# Designing an antibody Fv against lactoylglutathione lyase

The target is a bacterial lactoylglutathione lyase: MLRTDHVALPVSDMDEAIKFYVEKLGLPLLSREVDPVQQEEFTFLALEGGNLELLKSLAHPFEKPQLKPPYCPHLALATEDMTATLKLIEEQHLPIVTGPLKIEDKVTWLYIADPDNNVIEFVQWLAQ

The starting binder is an antibody Fv: VH: EVTLKESGPALVKPTQTLTLTCTFSGFIFDVIGDGLGWIRQPPGKALEWLANIYYNDKKDYNPSLKNRLTISKDTSKNQVVLTMTNMDPVDTATYYCARGDSSYNDVWGQGTMVTVSS VL: DIQMTQSPSSLSASVGDRVTITCLASEDIEGYLAWYQQKPGKAPKLLIYAANALKSGVPSRFSGSGSGTDYTLTISSLQPEDFATYYCQQVAGDSYTFGGGTKVEIK

The two are predicted to dock like this:
Amino acid sequence: MLRTDHVALPVSDMDEAIKFYVEKLGLPLLSREVDPVQQEEFTFLALEGGNLELLKSLAHPFEKPQLKPPYCPHLALATEDMTATLKLIEEQHLPIVTGPLKIEDKVTWLYIADPDNNVIEFVQWLAQ
Amino acid sequence: EVTLKESGPALVKPTQTLTLTCTFSGFIFDVIGDGLGWIRQPPGKALEWLANIYYNDKKDYNPSLKNRLTISKDTSKNQVVLTMTNMDPVDTATYYCARGDSSYNDVWGQGTMVTVSS
Amino acid sequence: DIQMTQSPSSLSASVGDRVTITCLASEDIEGYLAWYQQKPGKAPKLLIYAANALKSGVPSRFSGSGSGTDYTLTISSLQPEDFATYYCQQVAGDSYTFGGGTKVEIK
């Protein structure tokens, strides 16, 4: 049976990416490794039900994506308190792409961008 | 921010044991890939690697000095300790503590000068 | 253990010159190599890791290349602040050997 192992996001600078995901967002850092044979640098961060991989190519220049609808691909992280999440975004100066958005009585969400224009969603589902 | 600070005696007599302490801050020493190590540099000479200790207590030693070196950590004090036995005047050097990110020393202490003299 | 032969041991060059420093490993180190800069009275600073990857904040005039046993640090246009001693270090085995260093003097 297949299960989630990890999702990878490309990054241009691992030090800056770790500041964003570990220091600002608080994701636990599991490992950081450099593979000069494959010409990659990769960092694993803990998520529930799998890991987030930050992946830097040492062989290829980084090409920063455009931020345009529908803002895909993105990683969505659930929050139980959107008000607290918005306060974190303000305090850490995280760039909002769009939102907060809502479907009344169902869900509220917003998108932020990391330093390389990877899109991160914060989503709160209302209990039914 | 990661910082490292070396401490220990500035003067040691021949045959004595040197004990150096590296006090670190700004990270928790429990991540795969994290290591702390010691490098020395005699005045006007090249850098010489001495030892590394890793998050999982794995230890690597310079093979030419292995009989004289012991590295250990005390994570409750944020310290790594190097012990070097049977000191000789040729061991006079600046001793650096450094953090290895995948063995690449990306953060260094300012170094501490150790003189071995009678 | 893996020996690193670094050359030249010293050189003098003018501002704007292209400078090349080499390290030769006694066996294949598969790109597990770092380059450091050390200014007088200071700790070394990591410039390049994985043979060719520039550390964050290091000027782009520094570059690394090579594979197998032969590795090169290049400074494309030497600046006055590049007066320093440069070291390579292999990190392939379980001994982490430095090269002998190259002192770069600016005229």

Binder residues carry H: or L: for the heavy or light chain, and unprefixed residues belong to the target. Numbering is sequential along each chain.

The site centres on the target's L30–V34 strand and the following loop, which presents P36, V37 and Q39. Other contacts involve L29, E41, K56, L58 and the acidic pair D13 and D15. All structures and binding changes here are computed predictions, not measurements. Each variant is made from, and compared with, the best design so far, called the incumbent.

Variant 1 combines H:I32K, H:Y54K, L:Y32W and L:G93T. H:I32 forms backbone hydrogen bonds with L30 and R32 and rests on S31, L:Y32 lies against P36, and the other two make no steady contact. These substitutions probably impair binding. The variant cannot be placed reliably on the target, so no contacts reveal which change is responsible.

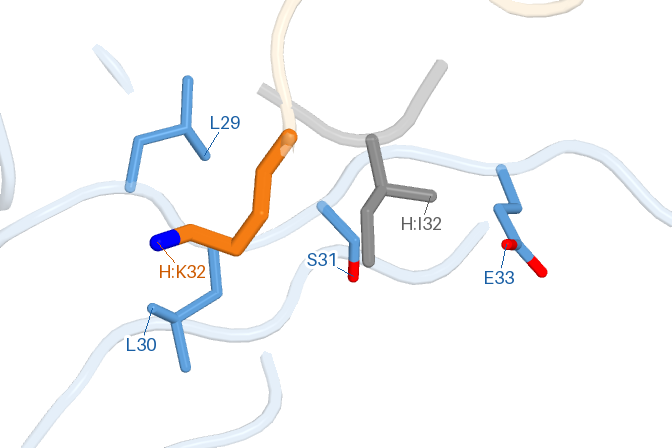
H:I32K is overlaid on the earlier pose near L30, S31 and E33, with the old side chain gray, the new one orange and target residues blue. Throughout, dashed lines are the polar contacts of just the one model drawn; only those that persist from model to model count as bonds in the text.

Variant 2 pairs L:E30M with L:Y49K. L:E30 touches V37, while the framework residue L:Y49 packs against V34 and E41 and hydrogen-bonds to E41 and K56. Predicted affinity is sharply down, and no dependable pose emerges. Lysine might complement E41, but it lacks a ring to cover V34 and could repel K56.

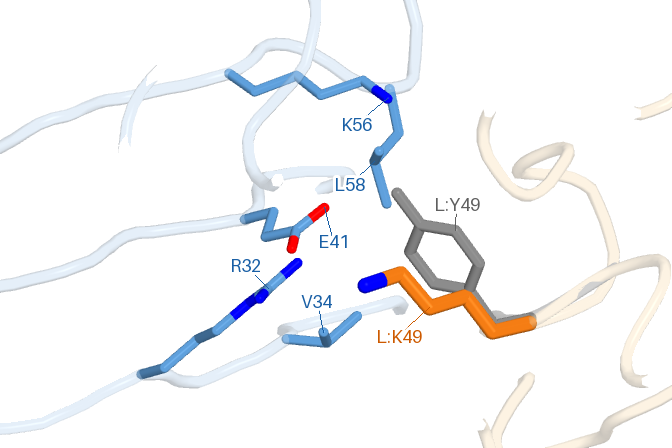
L:Y49K is overlaid on the earlier pose beside V34, E41 and K56.

Variant 3 carries H:I32L and L:A50Y, changing one residue on the target strand and one against P36. In the prediction, the pair seems to hurt binding badly. The pose is uncertain, but tyrosine may be too large for the alanine's space, and leucine lacks the β-branching that favors an extended backbone.

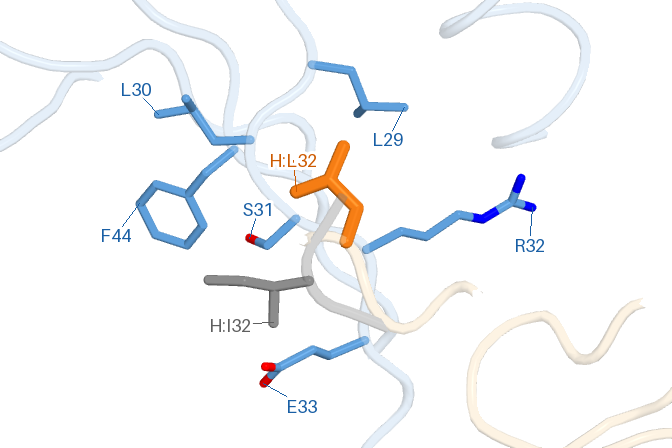
H:I32L is overlaid on the earlier pose along target residues L29–E33.

Variant 4 introduces L:G31A and L:Y49I. The glycine grazes P36, and the tyrosine contacts V34, E41 and K56. After these substitutions, the binder is predicted to bind far more loosely, with no reliable pose. Isoleucine is hydrophobic but cannot supply the tyrosine's hydrogen bonds, a plausible cost, although losing the glycine could also matter.

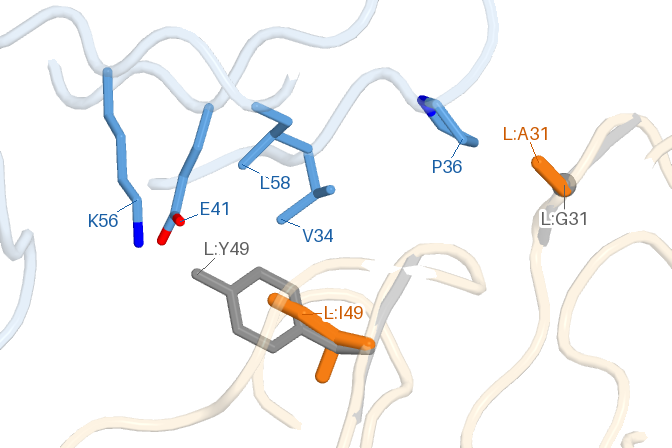
L:Y49I and L:G31A are overlaid on the earlier pose near V34, P36, E41 and K56.

Variant 5 makes H:Y104F and L:E30K, where the old residues rest on V34 and V37, respectively. With both in place, the binder is predicted to outperform the incumbent, and both are carried forward. H:F104 reaches P36 as well as V34, and L:K30 keeps the V37 contact. H:S102 gains a hydrogen bond to the V34 backbone, although H:D106 comes near the like-charged D15. Removing the hydroxyl may let the ring settle better on this nonpolar patch, but the lysine's contribution cannot be separated.

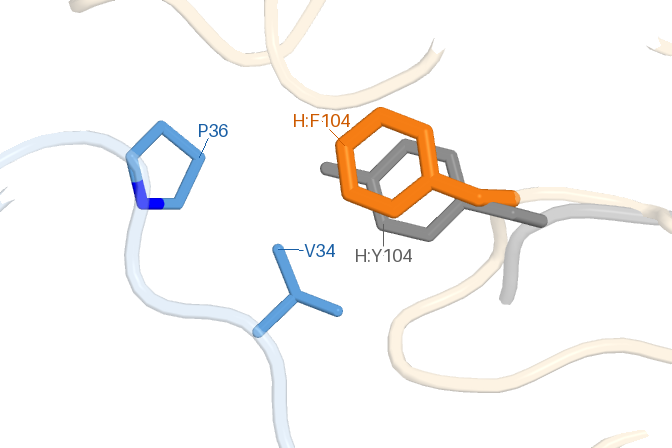
H:Y104F is shown with V34 and P36.

Variant 6 combines L:K55Q and L:V91A. L:K55 forms a salt bridge with D15 while lying near the positive R32, and L:V91 has no steady contact. The modelled binder may well hold the target less avidly. L:Q55 only brushes D15 and L:A91 stays off the target, suggesting that the salt bridge is worth more than relief from R32.

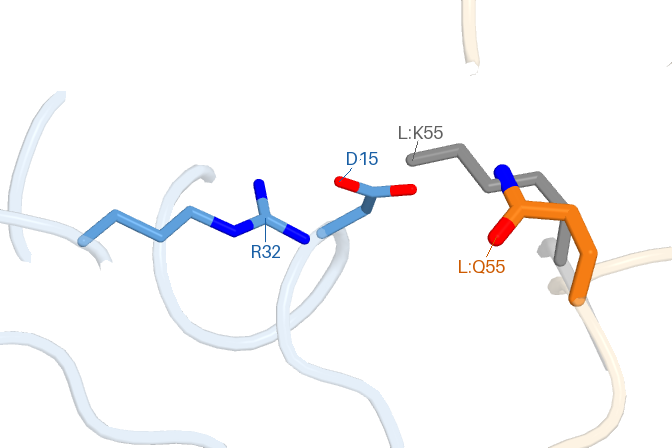
L:K55Q is shown with D15 and R32.

Variant 7 carries H:I32E, L:Y32W, L:K55Q and L:A92K. The first three positions contact the strand, P36 and D15, respectively, while L:A92 has no regular partner. This set probably impairs binding severely, and no trustworthy pose is predicted. Glutamine cannot keep the salt bridge, and a glutamate near E33 may add repulsion.

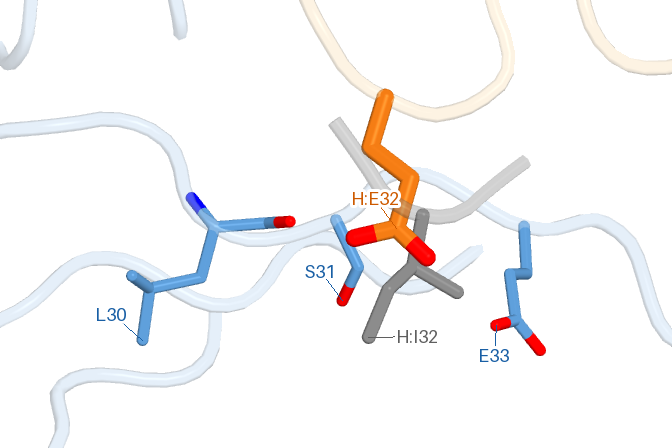
H:I32E is shown with L30, S31 and E33.

Variant 8 pairs L:N52R with L:K55Q, replacing a hydrogen-bond partner of Q39 and the salt-bridge partner of D15. Computed affinity is far down. L:R52 merely leans on Q39, L:Q55 loses steady contact, and L:Y49 stops packing against E41. A new hydrogen bond from the L:A50 backbone to Q39 apparently cannot make up for these losses.

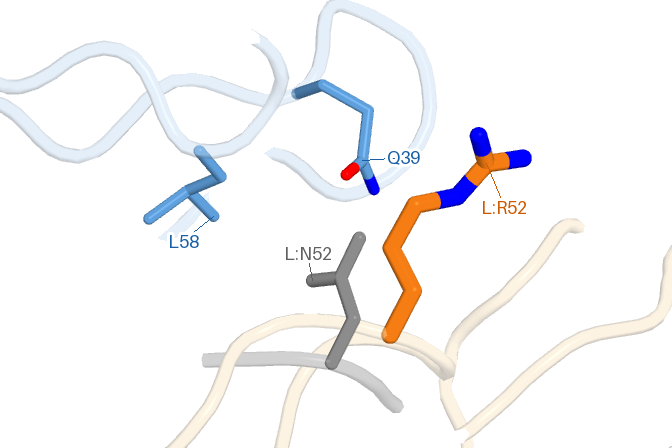
L:N52R is shown with Q39 and L58.

Variant 9 combines H:D30I and L:D94S with the reversions H:F104Y and L:K30E. Neither aspartate steadily touches the target, whereas H:F104 covers V34 and P36 and L:K30 meets V37. The set seems to hurt predicted binding greatly and leaves the pose unresolved. Undoing variant 5 plausibly contributes, but the aspartates might also matter indirectly.

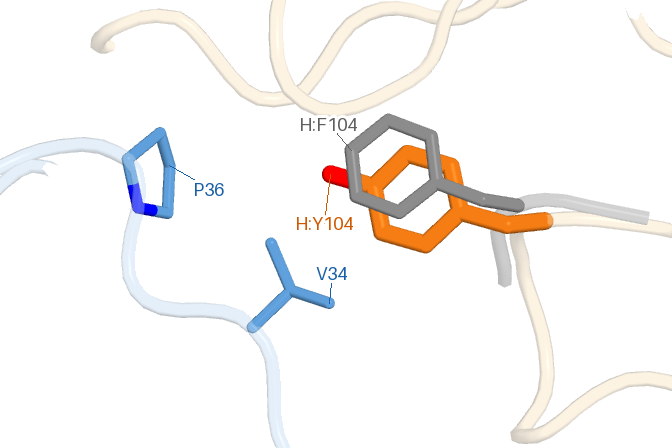
H:F104Y is shown with V34 and P36.

Variant 10 makes H:V31I and H:G33D, on either side of H:I32. The valine sits against L29 and S31, and the glycine lightly touches R32. After these changes, the binder is expected to bind much more loosely. No pose is dependable, but extra bulk here could disturb the neighboring backbone hydrogen bonds.

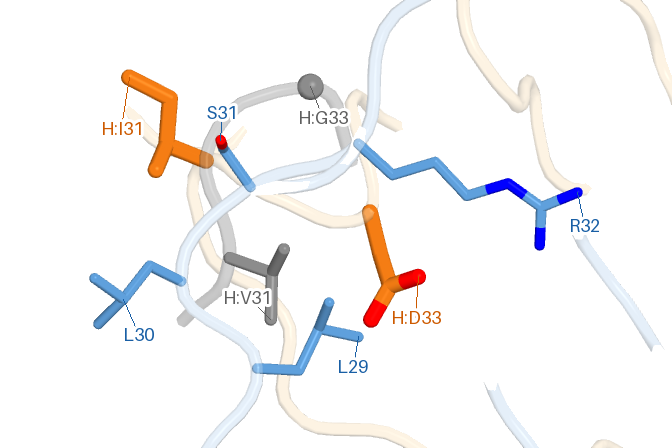
H:V31I and H:G33D are overlaid on the earlier pose along target residues L29–R32.

Variant 11 introduces H:F27M, H:D101S, H:F104R and L:S56I. H:F27 has no steady contact, H:D101 packs and forms a salt bridge with R32, H:F104 covers V34 and P36, and L:S56 hydrogen-bonds to D13. With these in place, the binder is predicted to underperform the incumbent. H:M27 grazes L29, H:S101 loses R32, and L:I56 lies against D13 and E16. New salt bridges join H:R104 to E41 and H:D34 to R32, but they seem not to repay the lost packing and hydrogen bond.

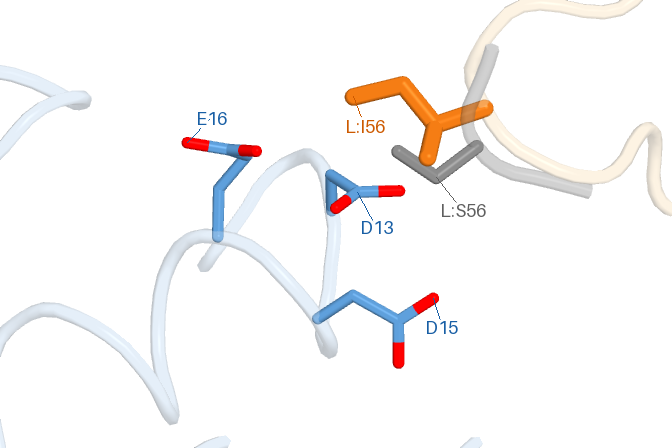
L:S56I is shown with D13, D15 and E16.

Variant 12 pairs H:D101I with L:Y32W, replacing the salt-bridge partner of R32 and a ring against P36. The modelled binder may well hold the target far more avidly, and it becomes the incumbent. H:I101 packs against R32, L:W32 stays on P36, and H:S102 gains packing with V34, although H:R99 now lies near the like-charged R32. Isoleucine may suit the arginine's aliphatic stem, while tryptophan offers proline a broader aromatic face. Neither is tested alone, and the tryptophan's earlier appearances in variants 1 and 7 may have been masked by their other substitutions.

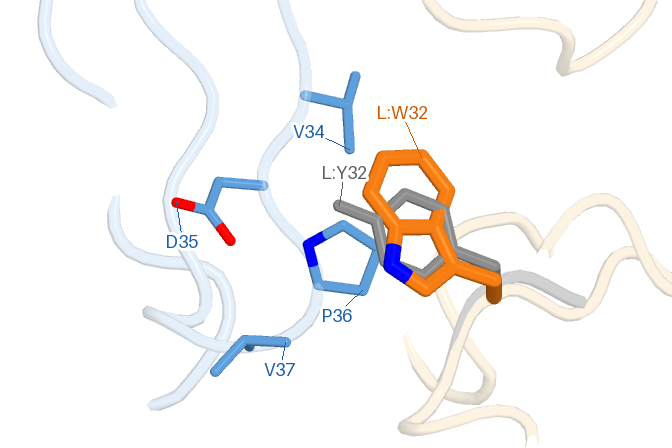
L:Y32W is shown with V34, D35, P36 and V37.

Variant 13 makes L:N52L and L:S56R. The asparagine hydrogen-bonds to Q39, while the serine hydrogen-bonds to D13 and touches D15. This pair probably impairs binding. In the predicted complex, L:L52 rests on Q39 and L:R56 forms salt bridges with D13 and E16. Such bridges may add little if exposed to water, perhaps less than the two hydrogen bonds given up.

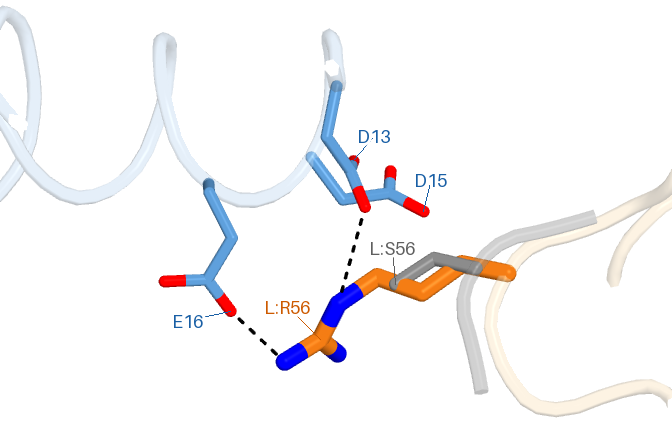
L:S56R is shown with D13, D15 and E16.

Variant 14 carries H:I32S, L:W32L, L:N52L and L:K55H, altering contacts with the strand, P36, Q39 and D15, respectively. Predicted affinity falls steeply, and the binder cannot be placed with confidence. Weakening several anchors at once is a likely explanation, though their individual costs are unknown.

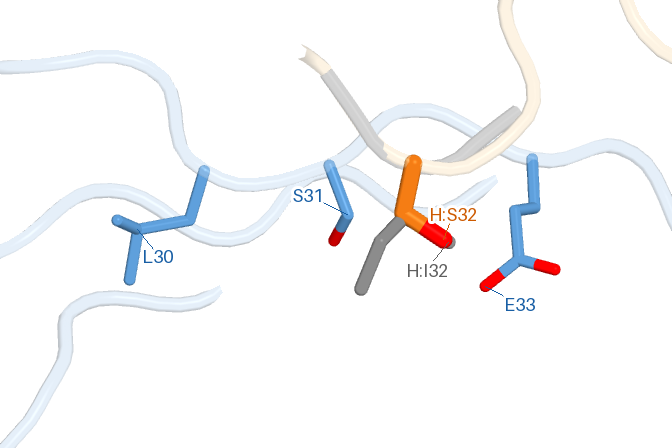
H:I32S is overlaid on the earlier pose beside L30, S31 and E33.

Variant 15 combines H:D34L, H:L36V, H:Y54K and H:Y55S, all at positions without steady target contact. The set seems to help predicted binding, and all four are carried forward. Only H:L34 reaches the target, just brushing R32. Elsewhere, L:Y49 shifts its packing from E41 to L58, and two like-charge encounters disappear: H:D106 with D15, and L:K55 with R32. Direct contacts do not explain the gain, which may reflect a subtle resettling of the interface.

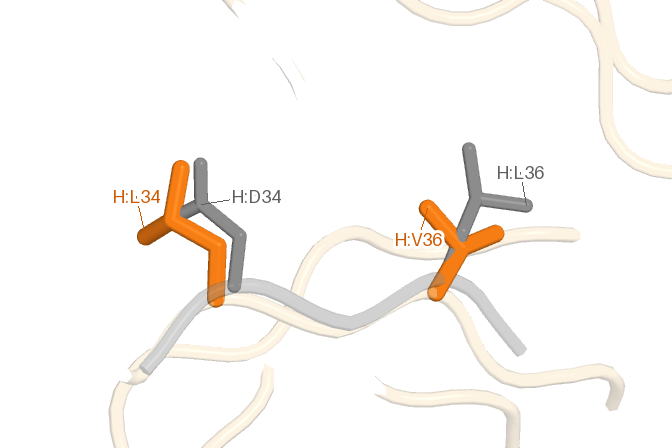
H:D34L and H:L36V are shown with no target residue close enough to draw.

Variant 16 introduces H:G33D, H:F104Y, L:N52Y and L:L54D. H:G33 skims R32 and E33, H:F104 covers V34 and P36, L:N52 hydrogen-bonds to Q39, and L:L54 grazes K56. After these substitutions, the modelled binder likely binds far more loosely. H:D33 presses against the like-charged E33, H:Y104 loses P36, and L:Y52 scarcely reaches Q39, while L:D54 still only grazes K56. Charge repulsion and lost contacts probably add together.

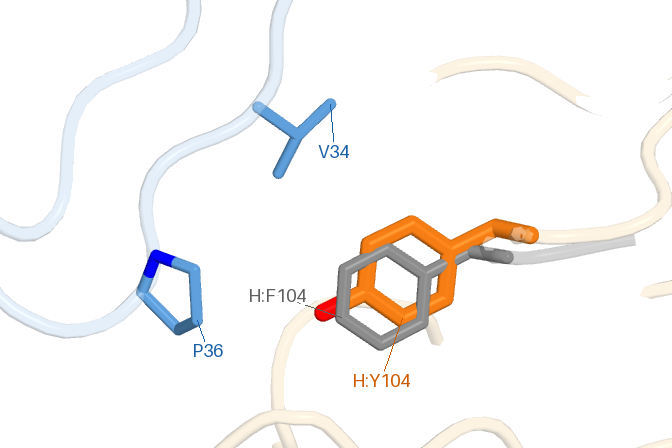
H:F104Y is shown beside V34 and P36.

Variant 17 restores starting residues through H:L34D, H:I101D, H:F104Y and L:W32Y. The outgoing leucine brushes R32, the isoleucine packs against it, and the two rings cover the V34–P36 patch. With these in place, the binder is predicted to fall far short of the incumbent. H:D101 regains its R32 salt bridge but lies near the acidic D15 and E41, and H:Y104 loses P36 while L:Y32 keeps it. The acidic surroundings suggest why aspartate may be a poorer partner for R32 than its charge implies.

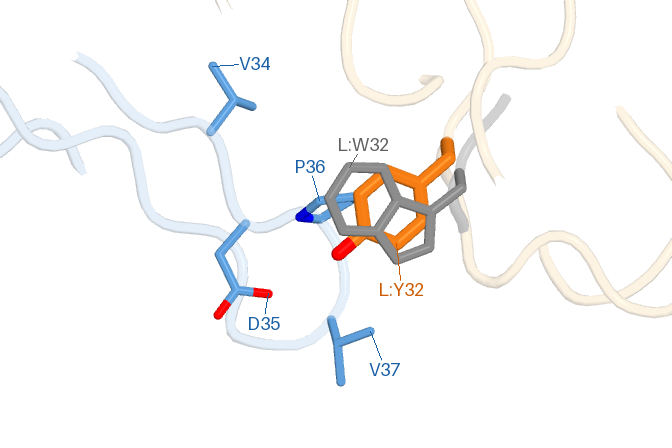
L:W32Y is shown with V34, D35, P36 and V37.

The best design overall is variant 15, which is predicted to bind far better than the start and has a confidently modelled interface. It carries H:D34L, H:L36V, H:Y54K, H:Y55S, H:D101I, H:Y104F, L:E30K and L:Y32W.

Its sequence is: VH: EVTLKESGPALVKPTQTLTLTCTFSGFIFDVIGLGVGWIRQPPGKALEWLANIKSNDKKDYNPSLKNRLTISKDTSKNQVVLTMTNMDPVDTATYYCARGISSFNDVWGQGTMVTVSS VL: DIQMTQSPSSLSASVGDRVTITCLASEDIKGWLAWYQQKPGKAPKLLIYAANALKSGVPSRFSGSGSGTDYTLTISSLQPEDFATYYCQQVAGDSYTFGGGTKVEIK

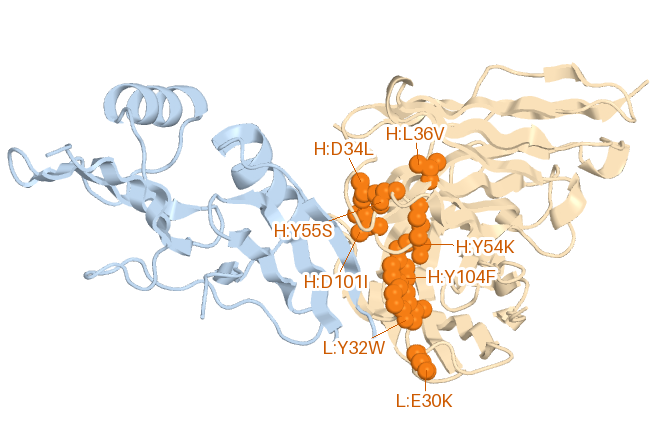
The final complex shows the target in pale blue and the binder in pale orange, with side chains that differ from the start as orange spheres.

Against this target, the predictions favor a nonpolar centre: H:F104 on V34 and P36, L:W32 and the small L:A50 on P36, and H:I101 against R32. Along the strand, they favor β-branched H:V31 and H:I32 followed by H:G33, with H:S102 hydrogen-bonding to the V34 backbone. Around this centre, they favor specific polar partners: L:Y49 for E41 and K56, L:N52 for Q39, L:S56 for D13, and the positive L:K55 for D15.

Because substitutions always come in groups, these single-position preferences remain inferences. The predictions argue against replacing H:I32, L:Y49 or L:K55, placing an acid beside E33, restoring the hydroxyl at H:104, or trading established packing and hydrogen bonds for new salt bridges.